The target is a PqqD family protein from the Cyanobacteriota/Melainabacteria group.

Target sequence: MMRPKRNPDVQTKMLPDGHVVIFSKQSDWAHTITPLAAIAWEFCDGEHSVDEIVSQVLAYSSDSTAAEIQPAICELLNDFAQGGLVSDTSA

Starting nanobody, numbered sequentially along the chain like the target: QVQLVESGGGLVQPGGSLRLSCAASRSIERFRYVGWYRQAPGKERESVASHENGRPPEYADSVKGRFTISRDNAKNTVYLQMNSLKPEDTAVYYCTTIDRFFGRLSWGQGTQVTVSS

Predicted starting complex, target first:
């Protein structure tokens, strides 16, 4: 996945505490993500590489190095793709 | 989905030691909370040890000074070191985690610890 982009059919609602609800009319499902994951979600705009997304999340995480958090962010982005929430713009 | 697999249980004499392992199918950095619970036959499941990121570990009064929760990020594994074991510690021990990205609680299938002479 080179530049993940949120699917246009997916809707996003930010809650007052910074959690984000992601849902799709087609699948009749909903996911709630934490504020940290919401940063990664925001940068899934088709314009940022995985490395750039990791850098953005790291800027808001005072407790991690890039080496520590990168595998977890890659897993998160793969979860987004497997759940149909994002697609890769490389095609 | 996160898979959690406990190991290291078994039969041990009173006063002995065991080290439980909980292998995660995901990077340990994903978890903002890790914990160990236990359930003896006919009893309610109870918290034994827990660690939330940014806070000190917490322990049940019955195990303080004897049990230590820890983790090894390189191995994606959470540990429970159990020393000075007593027959009252006999139970199935469960690993649990909370995902820092989705906030989801996950449980392992458990490992049996039996303390008996």
């Amino acid at each position: 996945m080179m530049r993940p982009k949120r699917n246009p059919d997916v809707q996003t609602k930010m809650l007052p505490d910074g959690h984000v609800v992601i849902f799709s009319k087609q699948s009749d499902w909903a996911h709630t993500i934490t504020p940290l994951a919401a940063i990664a979600w925001e940068f899934c705009d088709g314009e940022h590489s995985v490395d750039e997304i990791v850098s953005q999340v790291l800027a808001y995480s005072s407790d991690s190095t890039a080496a520590e958090i990168q595998p977890a962010i890659c897993e998160l982005l793969n979860d987004f793709a497997q759940g149909g929430l994002v697609s890769d713009t490389s095609a | 989905q996160v898979q959690l697999v406990e190991s290291g249980g078994g039969l041990v004499q009173p006063g002995g030691s065991l080290r439980l392992s909980c292998a995660a199918s995901r990077s340990i950095e994903r978890f903002r909370y890790v914990g160990w619970y236990r359930q003896a036959p006919g009893k309610e499941r109870e918290s034994v040890a827990s660690h939330e990121n940014g806070r000190p570990p917490e322990y049940a009064d019955s195990v303080k000074g004897r049990f230590t929760i820890s983790r090894d990020n390189a191995k994606n594994t959470v540990y429970l070191q159990m020393n000075s074991l007593k027959p009252e510690d006999t139970a199935v021990y469960y690993c649990t985690t909370i995902d820092r990205f989705f906030g989801r609680l996950s449980w392992g299938q458990g490992t049996q610890v039996t303390v008996s002479s």

All structures and outcomes here are computed predictions about the interface, not measurements.

Trial 1 mutates the binder from I to L at position 28, N to R at position 53 and G to P at position 103. These mutations are predicted to improve binding over the starting design. In CDR3, G103 only grazes the target's T34, whereas P103 lies against H19, T32, I33 and T34. In CDR2, R53 gains contact with the target's D63, while position 28 has no lasting contact before or after. Proline plausibly adds surface and stiffens the loop, though its share of the gain is not isolated. This variant becomes the incumbent, the design to beat.

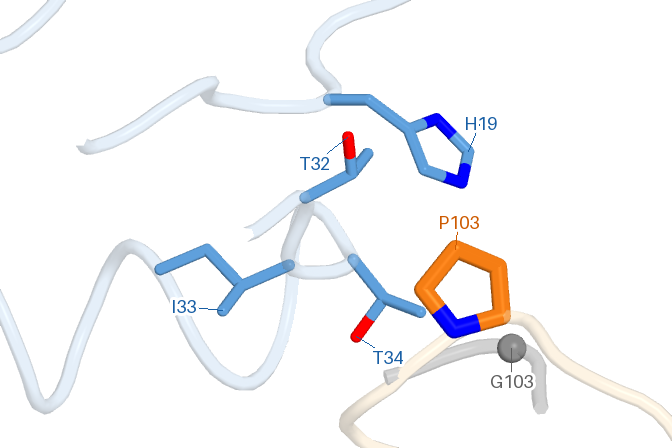
G to P at position 103 beside H19, T32, I33 and T34, with the old side chain gray, the new one orange and target residues blue. These views use one predicted model apiece and draw its polar contacts as dashes; some don't hold up in repeat predictions, and the text doesn't count them.

Trial 2 makes E to Y at position 29, R to L at position 100 and P to A at position 103. This binder should bind less avidly than the incumbent. The incumbent's R100 hydrogen-bonds to the target's S61 and S64 and forms a salt bridge with D63. Leucine trades these for contact with L36, keeping the backbone bond to T34. A103 gains a backbone bond to the target's T32 but leaves H19, I33 and T34, and Y29 still touches E68. The losses in CDR3 probably outweigh the gains.

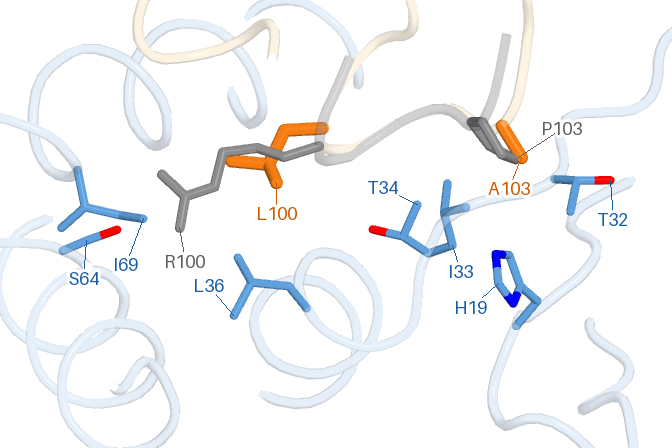
R to L at position 100 and P to A at position 103, with the target's H19, T32, T34, L36 and S64.

Trial 3 makes S to R at position 27, R to N at position 100 and F to W at position 102. Carrying these, the binder is predicted to bind worse than the incumbent. R27 touches the target's P71 but gives up serine's hydrogen bonds to E75. N100 holds only the backbone bond to the target's T34, apparently too short to reach the loop around D63. W102 keeps phenylalanine's contacts with the target's I33, L76 and F80 and adds H31. Neither that nor a new salt bridge from the binder's R53 to E68 seems to compensate.

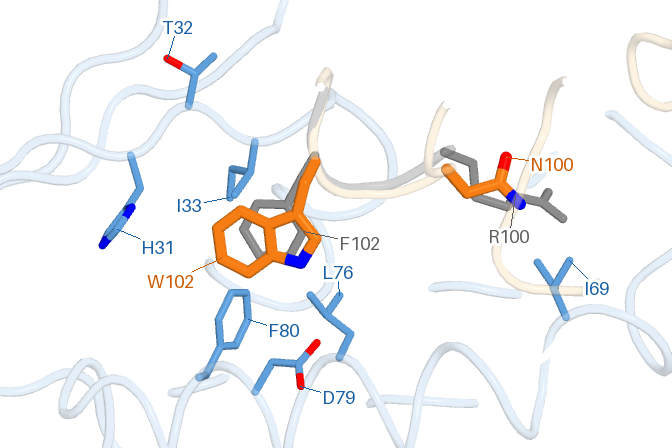
F to W at position 102 and R to N at position 100, with the target's H31, I33, I69, L76 and F80.

Trial 4 makes R to V at position 30, F to L at position 101 and F to S at position 102. With these, the modelled binder grips the target far worse, and no reliable complex emerges. In the incumbent, R30 forms salt bridges with the target's E75 and D79. F101 bonds through its backbone to T34 and nestles among L36, A37, A72, I73 and L76, while F102 covers I33, L76 and F80. Removing both rings probably strips out the hydrophobic core of the interface.

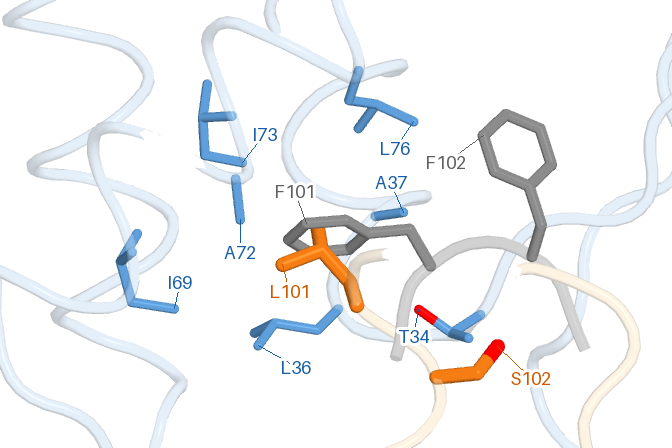
F to L at position 101 and F to S at position 102, with the target's T34, L36, A37, I73 and L76.

Trial 5 makes R to K at position 26, S to G at position 27 and F to N at position 101. Swapping these in is expected to leave a far weaker binder, and its placement on the target is uncertain. The incumbent's R26, in CDR1, rests against the target's E75 and forms a salt bridge with D79. Lysine changes that group, glycine removes the hydroxyl that bonds to E75, and asparagine offers a polar amide to the nonpolar site of F101. Any of these could contribute.

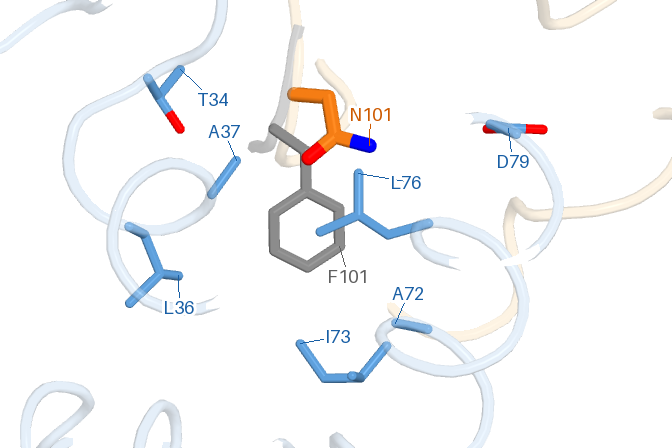
F to N at position 101, laid onto the incumbent's pose, with the target's L36, A37, A72, I73 and L76.

Trial 6 makes S to R at position 27, R to F at position 53 and P to K at position 103. The predicted effect on binding is essentially nothing, and the incumbent stays. R27 exchanges hydrogen bonds to the target's E75 for contact with P71 and A72, and F53 leaves D63 to brush E68. K103 keeps the target's H19 and T32, adding a backbone bond to T32 but losing I33 and T34. The binder's R100 loses S61 and D63, while its R26 and R71 gain salt bridges to E75 and E68, respectively. Gains and losses appear to cancel.

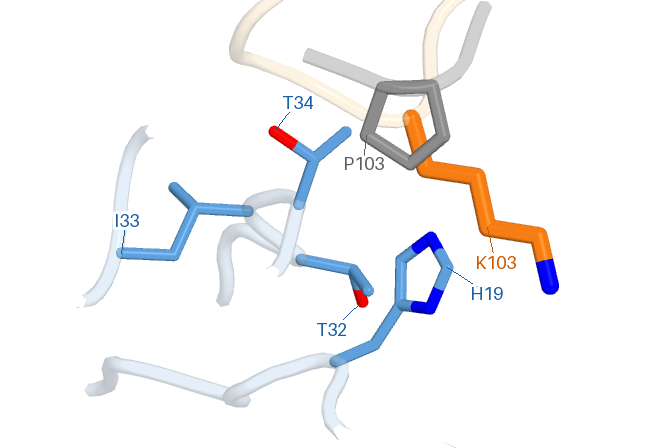
P to K at position 103, with the target's H19, T32, I33 and T34.

Trial 7 makes R to P at position 100 alone. This binder should bind far less avidly than the incumbent, and it finds no dependable pose. Proline cannot reproduce arginine's bonds to the target's S61, D63 and S64. Leucine and asparagine also lose these, yet still dock with the backbone bond to T34 intact. Proline therefore probably does further harm by constraining the backbone next to the binder's F101.

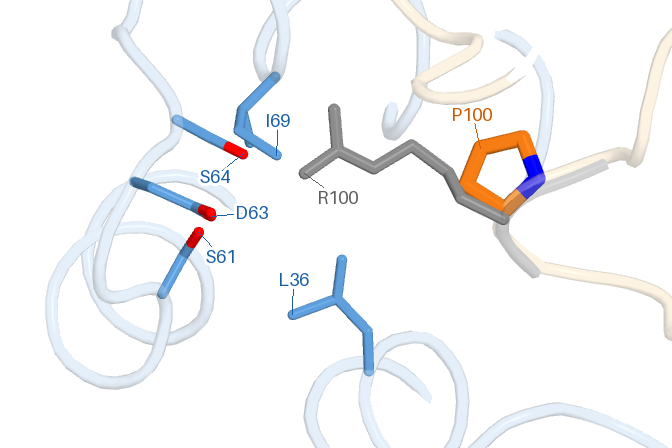
R to P at position 100, with the target's L36, S61, D63, S64 and I69.

Trial 8 makes E to F at position 29, R to A at position 30 and R to L at position 53. Carrying these, the binder is predicted to bind better, and it becomes the incumbent. E29 places a negative charge beside the target's E68, and F29 keeps the contact without the repulsion, a plausible source of the gain. L53 touches the target's D63 as arginine does. A30 only skims the target's A72 and E75, so the salt bridges of R30 are dispensable in this combination. The binder's S27 gains A72 but keeps only its backbone bond to E75, while F102 loses F80 and P103 loses T34.

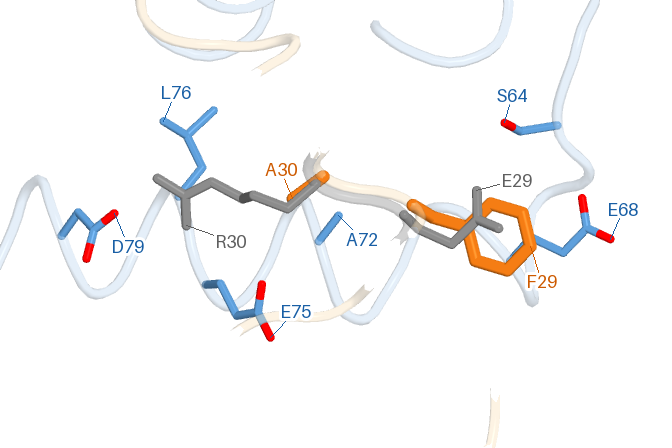
E to F at position 29 and R to A at position 30, with the target's E68, A72, E75 and D79.

Trial 9 makes L to E at position 105 alone. With it, the modelled binder grips the target better, and the mutation is carried into a new incumbent. Neither side chain at this CDR3 position makes lasting contact with the target, and the only change is that the binder's R100 loses a contact with L36. The contacts do not explain the gain.

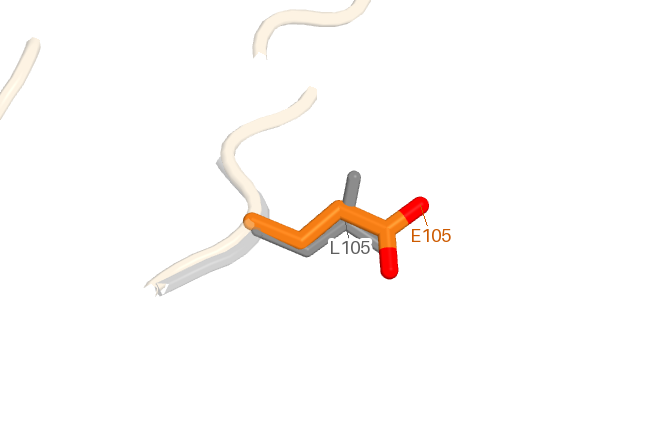
L to E at position 105, with no target residue close enough to draw.

Trial 10 makes R to Y at position 26, F to W at position 29 and F to I at position 102. Swapping these in should leave a far weaker binder. Y26 moves to the target's P71 and A72, abandoning E75 and the salt bridge with D79. W29 shifts from the target's E68 to L36, S64 and I69 and hydrogen-bonds to D63, while I102 keeps L76 but trades I33 for D79. The binder's S27 and L53 also lose their contacts. The larger rings may be displacing CDR1, and the new contacts do not make up for it.

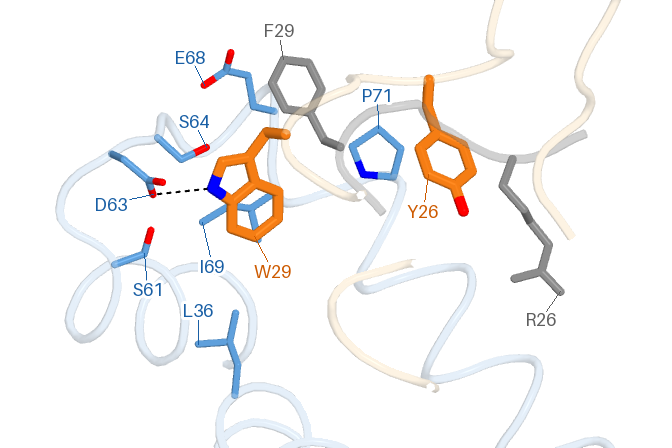
F to W at position 29 and R to Y at position 26, with the target's L36, D63, S64, E68, I69 and P71.

Trial 11 makes F to Y at position 29, R to L at position 100 and P to A at position 103. The predicted effect is to reduce binding greatly. Y29 adds the target's P71 and A72 to E68, but the binder's S27 loses A72 and E75. L100 exchanges the polar bonds to the target's S61, D63 and S64 for contact with L36 and I69. A103 bonds to the target's T32 but gives up H19 and I33. As in trial 2, these three residues seem a poor trade.

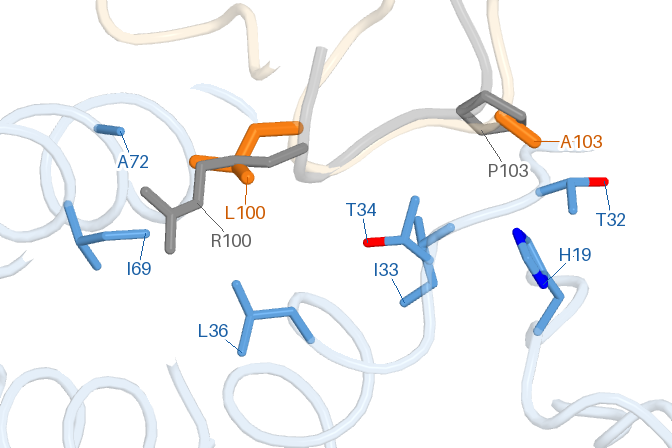
R to L at position 100 and P to A at position 103, with the target's H19, T32, I33, L36 and I69.

Trial 12 makes F to Y at position 29, R to L at position 100 and E to R at position 105. This binder should bind far less avidly than the incumbent. L100 again replaces the polar bonds with contact at the target's L36 and I69, Y29 adds P71, and R105 stays clear of the target. The binder's R26 and S27 both lose E75. P103 is retained this time, which casts suspicion on the shared Y29 and L100, although the charge reversal at 105 may also matter.

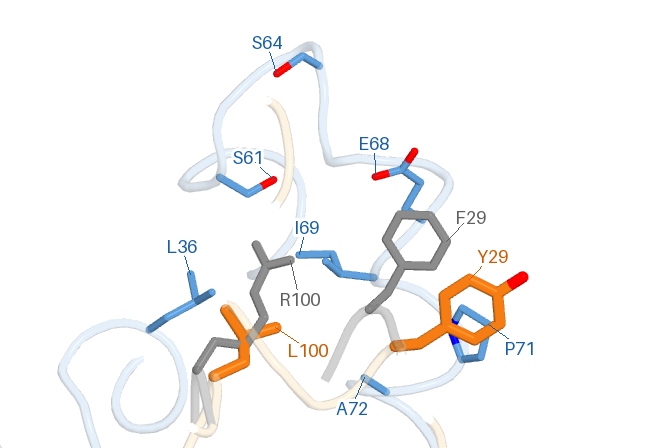
R to L at position 100 and F to Y at position 29, with the target's L36, S61, S64, E68, I69 and P71.

Trial 13 makes R to L at position 26 alone. Carrying it, the binder is predicted to bind far worse than the incumbent. Leucine still lies against the target's E75 but cannot form the salt bridge with D79, and the binder's S27 slips off A72. Nonpolar contact alone appears insufficient at this acidic stretch of helix.

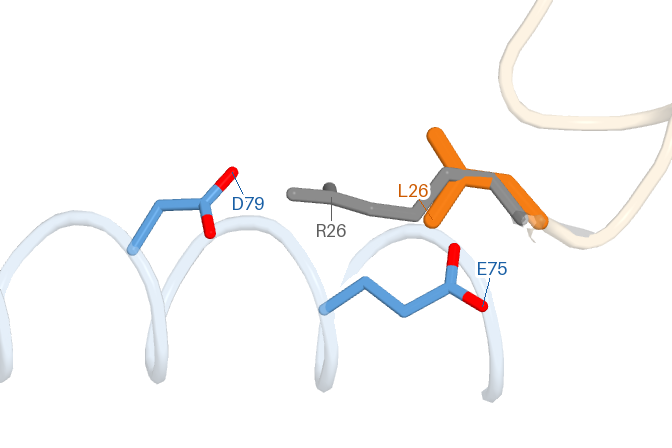
R to L at position 26, with the target's E75 and D79.

Trial 14 makes F to E at position 29, P to G at position 103 and E to L at position 105. With these, the modelled binder grips the target far worse, with no trustworthy pose. All three restore starting residues. Glutamate would again face the target's E68, and glycine cannot cover H19, T32 and I33. The starting design docks with these same residues, so context matters, perhaps because the salt bridges of the binder's R30 are now gone.

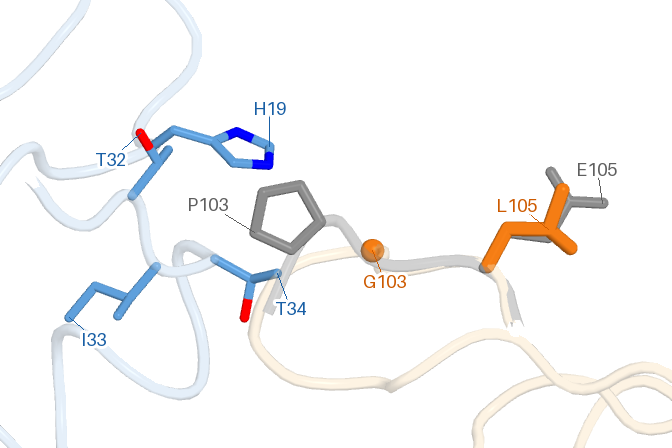
P to G at position 103 and E to L at position 105, laid onto the incumbent's pose, with the target's H19, T32, I33 and T34.

Trial 15 makes F to L at position 101, F to S at position 102 and P to G at position 103. Swapping these in is expected to leave a far weaker binder, which cannot be placed with confidence. The three original rings span the target from H19, T32 and I33 to the helical patch around L36 and L76. Smaller side chains probably leave that surface poorly covered and the loop looser. This echoes trial 4, though neither trial separates the two phenylalanines.

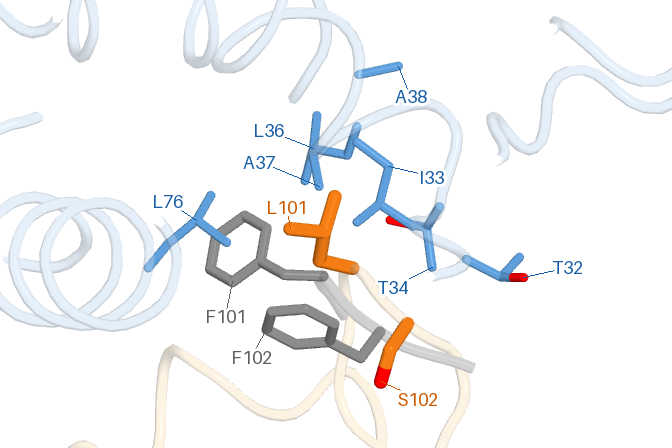
F to L at position 101 and F to S at position 102, laid onto the incumbent's pose, with the target's I33, T34, L36, A37 and L76.

Trial 16 makes R to K at position 26 alone. The predicted effect is to reduce binding greatly. Lysine keeps the salt bridge with the target's D79 but loses contact with E75, and the binder's S27 again leaves A72. Leucine in trial 13 keeps the opposite half of arginine's role. Together they suggest that this position needs both the charge and the contact, which arginine's long chain and flat guanidinium group supply at once.

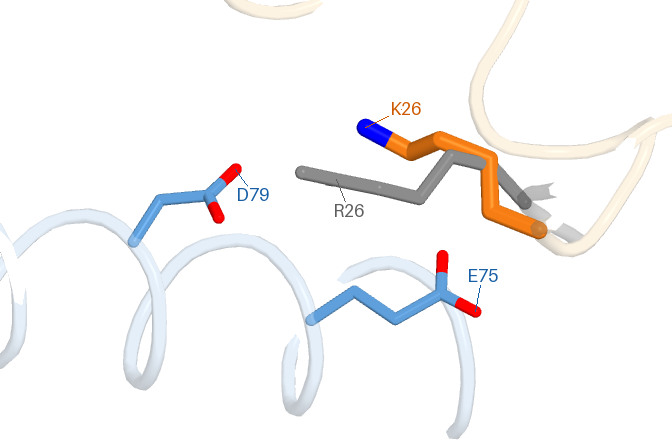
R to K at position 26, with the target's E75 and D79.

The best design overall is the incumbent from trial 9, predicted to bind far better than the starting design in a confidently modelled complex. It carries L28, F29, A30, L53, P103 and E105.

Final sequence: QVQLVESGGGLVQPGGSLRLSCAASRSLFAFRYVGWYRQAPGKERESVASHELGRPPEYADSVKGRFTISRDNAKNTVYLQMNSLKPEDTAVYYCTTIDRFFPRESWGQGTQVTVSS

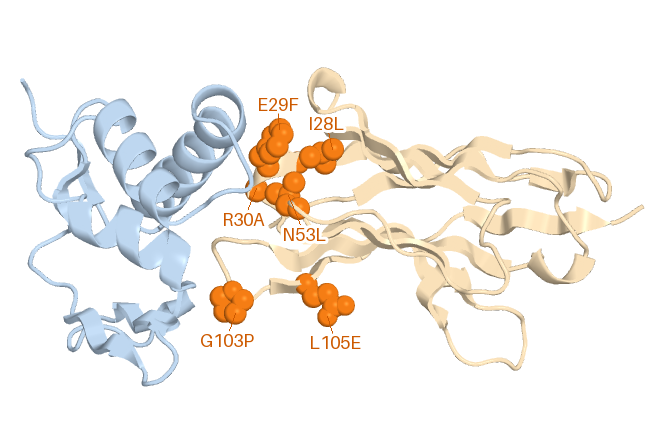
The whole final complex, with the target pale blue, the binder pale orange and side chains that differ from the start as orange spheres.

Against this target, the predictions favor a hydrophobic CDR3 tip flanked by arginines. The binder's F101 fills the patch formed by L36, A37, A72, I73 and L76 and bonds through its backbone to T34. F102 covers the target's I33 and L76, and P103 meets H19, T32 and I33, although a lysine there is tolerated in one combination. On one side, the binder's R100 engages S61, D63 and S64. On the other, its R26 engages both E75 and D79, supported by the backbone bond from S27 to E75.

The predictions also favor an uncharged residue at binder position 29, facing the target's E68, with phenylalanine in the best design. Alanine at 30 and leucine at 53 are accepted alongside it, and glutamate at 105 helps for reasons the contacts do not reveal. They disfavor shrinking the two CDR3 phenylalanines together, replacing R100, especially with proline, and replacing R26, even with lysine.